A glutamine in a loop of the target, a TlpA family protein disulfide reductase from Bacteroidota, lay where CDR1 and CDR2 of the starting nanobody converged. All structures and effects described here were computed rather than measured, with each outcome resting on a model's assessment of the predicted interface.

Target sequence: MVYWKKIFSSFIILFITVVAAAQPKQGDQASEIALPSAKGDTIKLSSLKGKVVLLDFWASWCGPCRTANKGLAKIYDKFRDKGFEIYSVSFDDNKEDWIKAIKQDKIKWLQVNEPGKWDAKTAVDWDIYALPTTFLIDKDGLLLAMDLEGKALEKALKDLLED

Starting nanobody: AVQLQASGGGFVQPGGSLRLSCAASGFIFAILIMGWFRQAPGKEREFVSAILSFRRITYYADSVKGRFTISRDNSKNTVYLQMNSLRAEDTATYYCAATRKSDVENEERYKYWGQGTQVTVSS

This is the structural model for those sequences.
Amino acid sequence: MVYWKKIFSSFIILFITVVAAAQPKQGDQASEIALPSAKGDTIKLSSLKGKVVLLDFWASWCGPCRTANKGLAKIYDKFRDKGFEIYSVSFDDNKEDWIKAIKQDKIKWLQVNEPGKWDAKTAVDWDIYALPTTFLIDKDGLLLAMDLEGKALEKALKDLLED
Amino acid sequence: AVQLQASGGGFVQPGGSLRLSCAASGFIFAILIMGWFRQAPGKEREFVSAILSFRRITYYADSVKGRFTISRDNSKNTVYLQMNSLRAEDTATYYCAATRKSDVENEERYKYWGQGTQVTVSS
């Protein structure tokens, strides 16, 4: 009877479990993301192991994100057949705005959505407080870099994918 | 080819300061974790400091905490080590190195190494 009270000391440990989200660090394994696509299917970030992945955080209402999508489309077309994938997480609350932006920006890569803006679980877990934010992930799921774009991203992809 | 070039070593009195630089070429600096190691004559090479690319998280050996500051400038592909309050035991050849792995104190993780720069602290 009294020993049954010691199970509730785990309750205190549970309260200490942390809010300090496992913030991504360069050289660590990327934390899992499992979110629905526009069709409703769950796509896991880990399902892309074996490819170099650009993890991209955006929203349809983010002007700089919309501009960046144009550059990403060119890079995606160049490297998609060489083992490169883009996994884009939208924080849009309005799915119609999200789908419209995908069409308008001619996005061809993977798209998932988690509403909630800055309070979305993935935004908190990945410490996302500005958009766009990107992470480059190697074939083994290791975090390589943040916010590479343009020529720097293209050079990194050449180095990682060309033999 | 990937090249790391360390510079800025020299002769300094105890309590003095030096700033080391390490310039990188032949790869994308932003995908690398940069580190400093040192080797005194007759001793094994030891970890000094490391800095990640994103969020610029830093690591220091206990012997240098509070005296040394690591930084990086990704626009110049350069990592720096500011060494203040230098002591005789800081005398060593200082090497910059690069890795992609977060086990930053383990020199075996570092695939790219500079030639080193000599730091001598003596009165």

Numbering runs sequentially along each chain, with no antibody scheme, making that glutamine Gln26. Each variant carried one mutation in the binder and was compared with the parent sequence, the best design up to that point.

## Variant 1: I31L

Ile31 in CDR1 hydrogen-bonded through its backbone to target Gln26 and rested against target Leu144. I31L left predicted binding essentially unchanged and was not kept. Leucine preserved both contacts and also reached target Leu160, suggesting that either isomer could fit this hydrophobic patch.

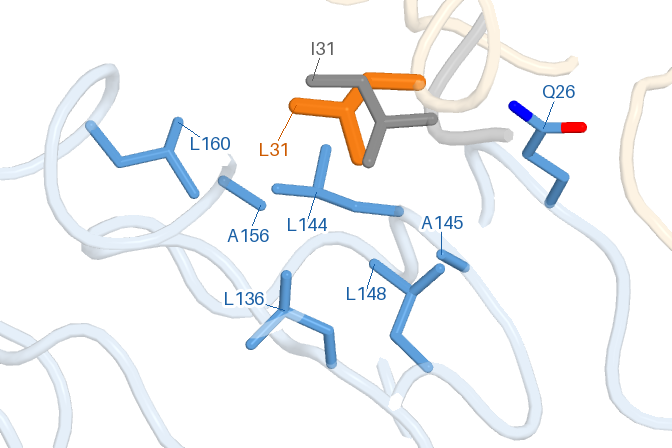
I31L near target Gln26, Leu144 and Leu160, with the old side chain gray, the new one orange and target residues blue. Only one of the repeated predictions is pictured each time, with dashes for its possible hydrogen bonds; only those that persist from model to model count as bonds in the text.

## Variant 2: S102Q

Ser102 in CDR3 lay against target Gly27 and hydrogen-bonded to the adjacent Asp28. The calculation was indifferent to S102Q, so serine stayed. Glutamine bonded to the target backbone at Gln26 and Gly27 while merely touching Asp28, perhaps an even trade of polar contacts.

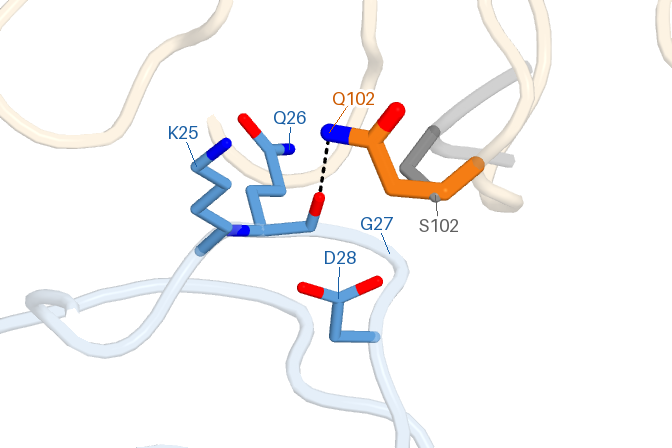
S102Q beside the target loop from Lys25 to Asp28.

## Variant 3: R100Y

Arg100 in CDR3 leaned on Leu144 in a target strand. R100Y was predicted to destabilize the complex severely and was dropped. The variant could not be placed reliably, leaving no contacts to interpret, but a rigid, neutral ring may have been a poor substitute for a flexible cation.

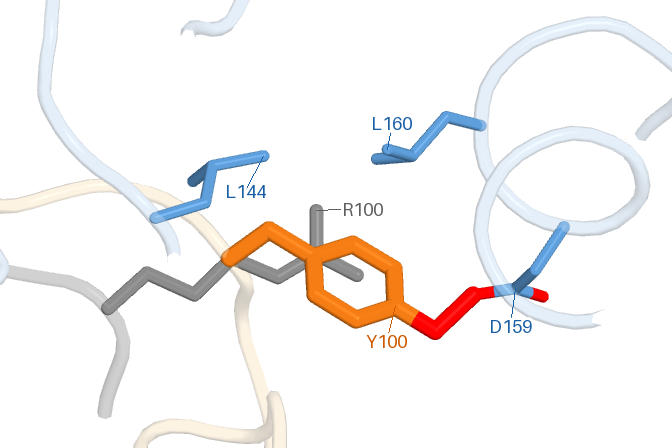
R100Y with target Leu144, Asp159 and Leu160.

## Variant 4: I33M

Ile33 in CDR1 sat against target Gln26. Predicted binding was weaker with I33M, and isoleucine remained. No trustworthy arrangement emerged, so a preference for a compact, branched side chain here was only a guess.

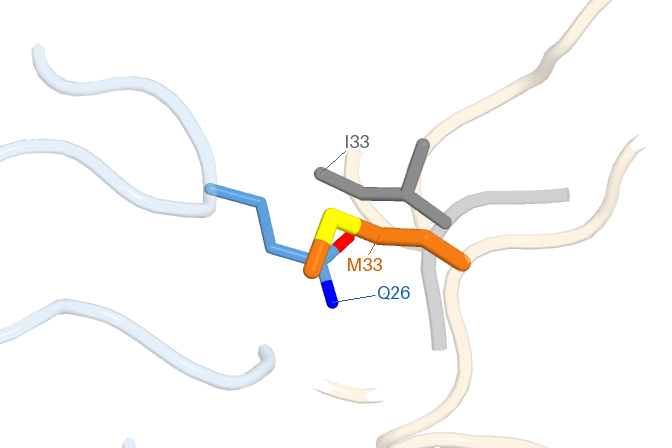
I33M next to target Gln26.

## Variant 5: F27L

Phe27 in CDR1 only grazed Lys155 and Asp159 on a target helix. F27L made no appreciable difference to the prediction and was set aside. Leucine had no consistent target contact, although binder Ile28 now touched Asp159. The ring had probably contributed little.

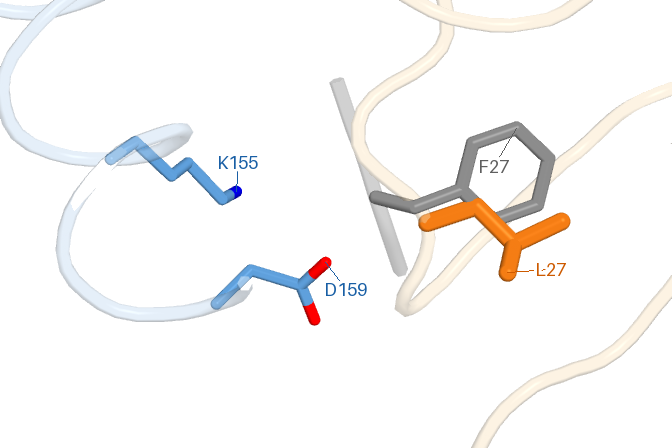
F27L near target Lys155 and Asp159.

## Variant 6: I28T

Ile28 in CDR1 rested on Lys155 and Ala156 of the same target helix. I28T was predicted to stabilize the complex and entered the parent sequence. Threonine still touched Ala156, hydrogen-bonded to its backbone, and engaged target Asp159 through both side chain and backbone. Its hydroxyl likely satisfied polar groups that isoleucine could only cover.

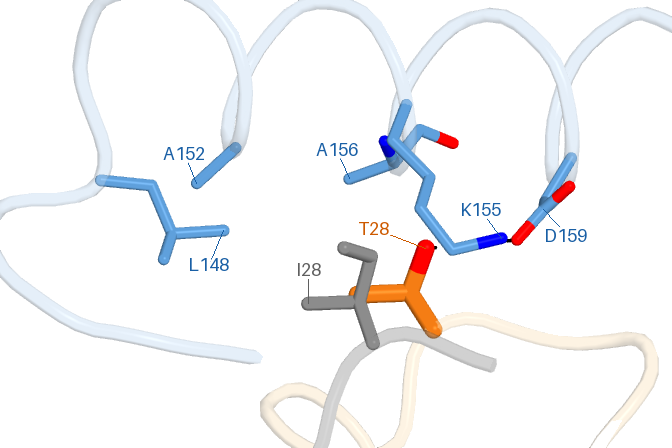
I28T beside target Lys155, Ala156 and Asp159.

## Variant 7: I31Y

In the new parent sequence, Ile31 touched target Leu144 and Leu160 and kept its backbone bond to Gln26. I31Y was strongly disfavored by the calculation and was discarded. The model settled on no reliable binding geometry; tyrosine may have been too bulky or too polar for the space by these leucines.

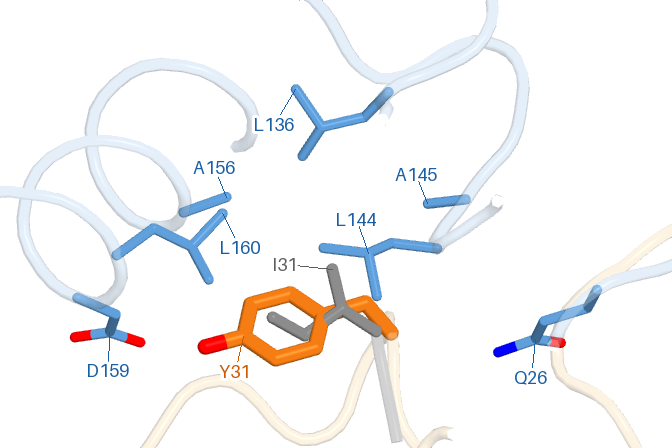
I31Y among target Gln26, Leu144, Ala156 and Leu160.

## Variant 8: R55I

Arg55 in CDR2 hydrogen-bonded to target Gln23 and to the backbone of the neighboring Pro24. With R55I, predicted binding weakened, so arginine was retained. Isoleucine made no lasting contact with the target, presumably because its side chain lacked both reach and hydrogen-bond donors.

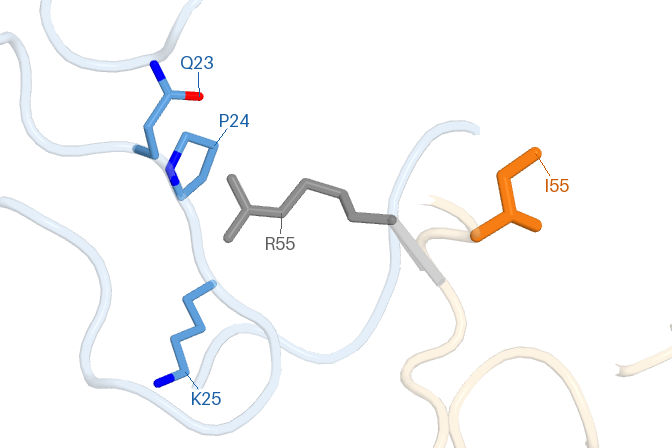
R55I with target Gln23, Pro24 and Lys25.

## Variant 9: T28D

Thr28 formed hydrogen bonds with target Ala156 and Asp159. T28D gave much weaker predicted binding, and threonine stayed. There was no dependable structure to inspect, but aspartate would be expected to repel Asp159, and its charged side chain could not donate hydrogen bonds as the hydroxyl could.

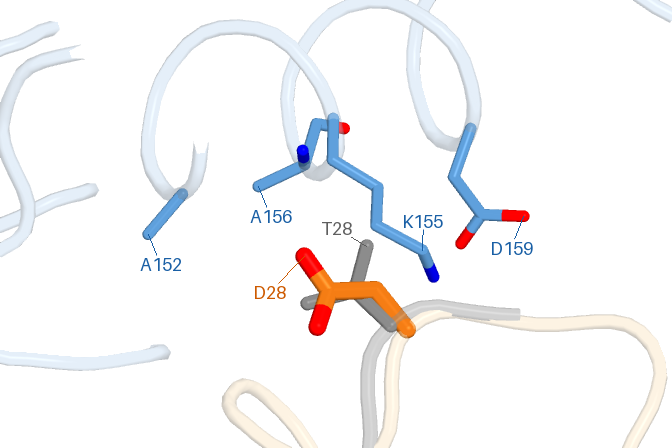
T28D near target Lys155, Ala156 and Asp159.

## Variant 10: K101H

Lys101 in CDR3 lay against Leu142 in a target strand. The calculation favored K101H, which joined I28T in the parent sequence. Histidine kept the Leu142 contact, while binder Arg100 gained a salt bridge to target Asp163. The benefit may therefore have been indirect, arising from how histidine positioned its neighbor.

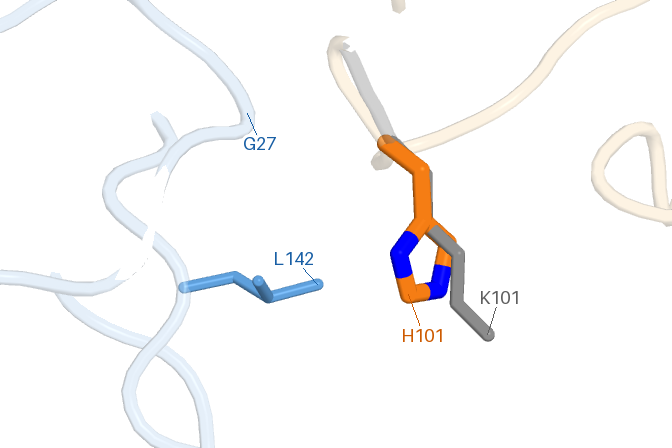
K101H with target Gly27 and Leu142.

## Variant 11: H101F

His101 now supplied the contact with target Leu142. H101F was predicted to destabilize the complex and was not adopted. Phenylalanine also touched Leu142, and binder Arg55 picked up target Met146, but the bridge from binder Arg100 to target Asp163 disappeared. An aromatic ring alone was apparently insufficient.

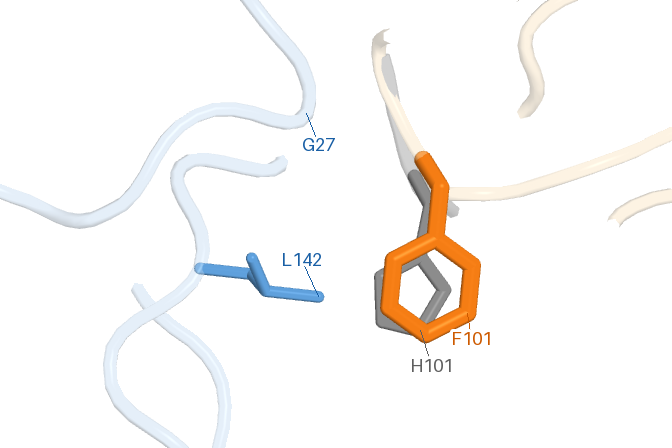
H101F beside target Gly27 and Leu142.

## Variant 12: H101L

H101L put an aliphatic side chain where His101 had met target Leu142. Predicted binding was weaker, and histidine remained. Leucine had no persistent target contact, and binder Arg100 again lost target Asp163. New contacts from binder Phe54 and Arg55 to target Pro24 and Met146, respectively, seemingly did not compensate. Of the residues tried here, only histidine came with that salt bridge.

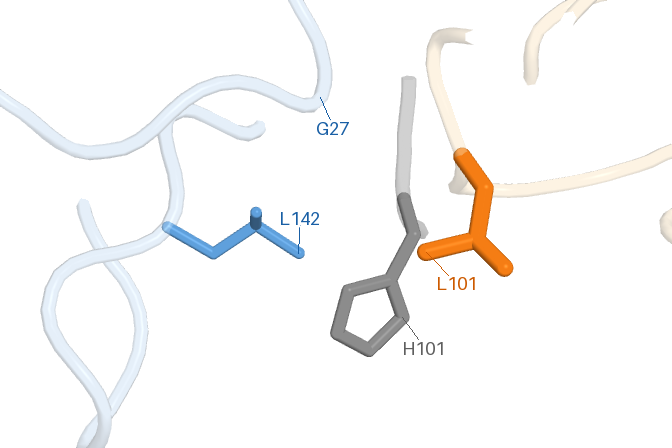
H101L near target Gly27 and Leu142.

## Variant 13: R55L

In this parent sequence, Arg55 hydrogen-bonded to the backbone of target Pro24. R55L was disfavored by the calculation and was dropped. Like isoleucine, leucine failed to engage the target consistently, supporting the idea that this position needed a long, polar side chain.

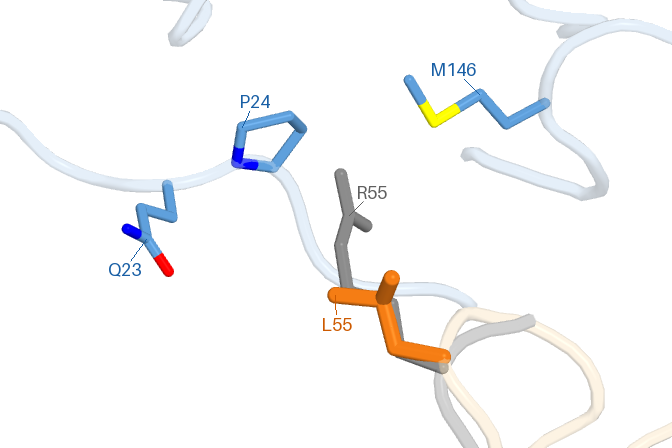
R55L with target Gln23, Pro24 and Met146.

## Variant 14: S102E

Ser102 nestled against target Gly27, hydrogen-bonding to its backbone and to the adjacent Asp28. S102E was predicted to destabilize the complex greatly, so serine was kept. The binder's placement became uncertain. Because the similarly sized glutamine had been tolerated in an earlier parent sequence, repulsion from Asp28 was a likelier cause than bulk.

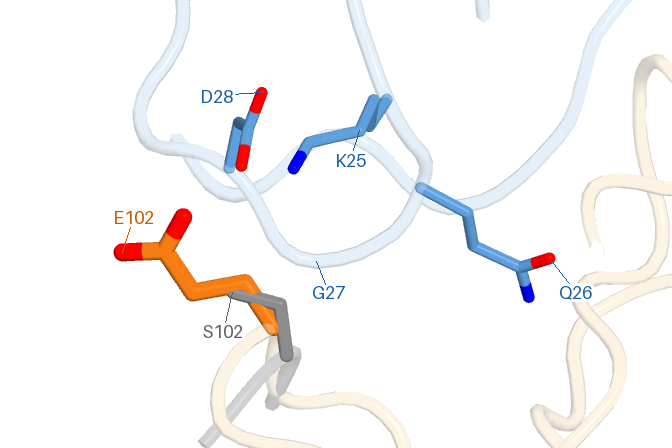
S102E beside target Gln26, Gly27 and Asp28.

## Variant 15: I31L

With Thr28 and His101 in place, binder Ile31 still contacted target Gln26, Leu144 and Leu160. In this background, I31L strengthened predicted binding and was kept. Leucine preserved those contacts and added target Ala156, which binder Thr28 also touched. The same mutation had been neutral in the starting sequence, so the intervening mutations may have seated CDR1 where leucine could reach the helix, although no variant separated their contributions.

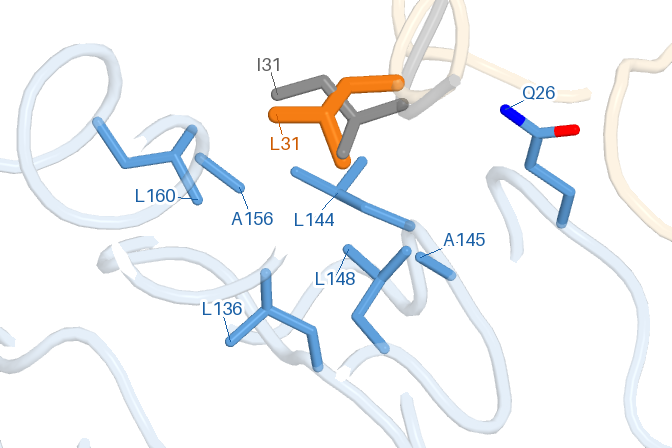
I31L among target Gln26, Leu144, Ala156 and Leu160.

## The best design

The best design combined I28T, I31L and K101H. Its predicted binding was far stronger than that of the starting nanobody, and its interface was modelled with confidence.

Final sequence: AVQLQASGGGFVQPGGSLRLSCAASGFTFALLIMGWFRQAPGKEREFVSAILSFRRITYYADSVKGRFTISRDNSKNTVYLQMNSLRAEDTATYYCAATRHSDVENEERYKYWGQGTQVTVSS

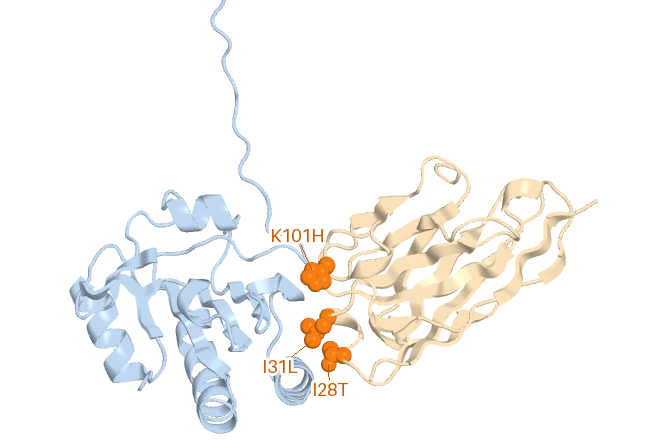
The whole final complex, with the target pale blue, the binder pale orange and side chains that differ from the start as orange spheres.

## What this target wanted from a binder

The predictions favored a binder that gripped the target's Gln26 loop with hydrogen bonds while covering the nearby hydrophobic surface. Binder Leu31, Ser53 and Phe54 bonded to Gln26 through their backbones, Ile33 rested against it, and a neutral, polar Ser102 engaged target Gly27 and Asp28. Binder Phe54, never varied, covered the target strand from Leu143 to Met146.

Along the target helix, the calculation preferred a small hydrogen-bond donor at binder position 28 and an aliphatic side chain at 31, with leucine best in the final background. It also favored arginines at binder positions 55 and 100: in the final model, the first paired with target Asp127 and the second with target Asp138 and Asp163. Histidine suited binder position 101, possibly by supporting the Asp163 bridge.

The largest predicted penalties came from acidic residues at binder positions 28 and 102, both facing target aspartates, and from tyrosine at 31 or 100. The predictions also argued against methionine at 33, isoleucine or leucine at 55, and phenylalanine or leucine at 101.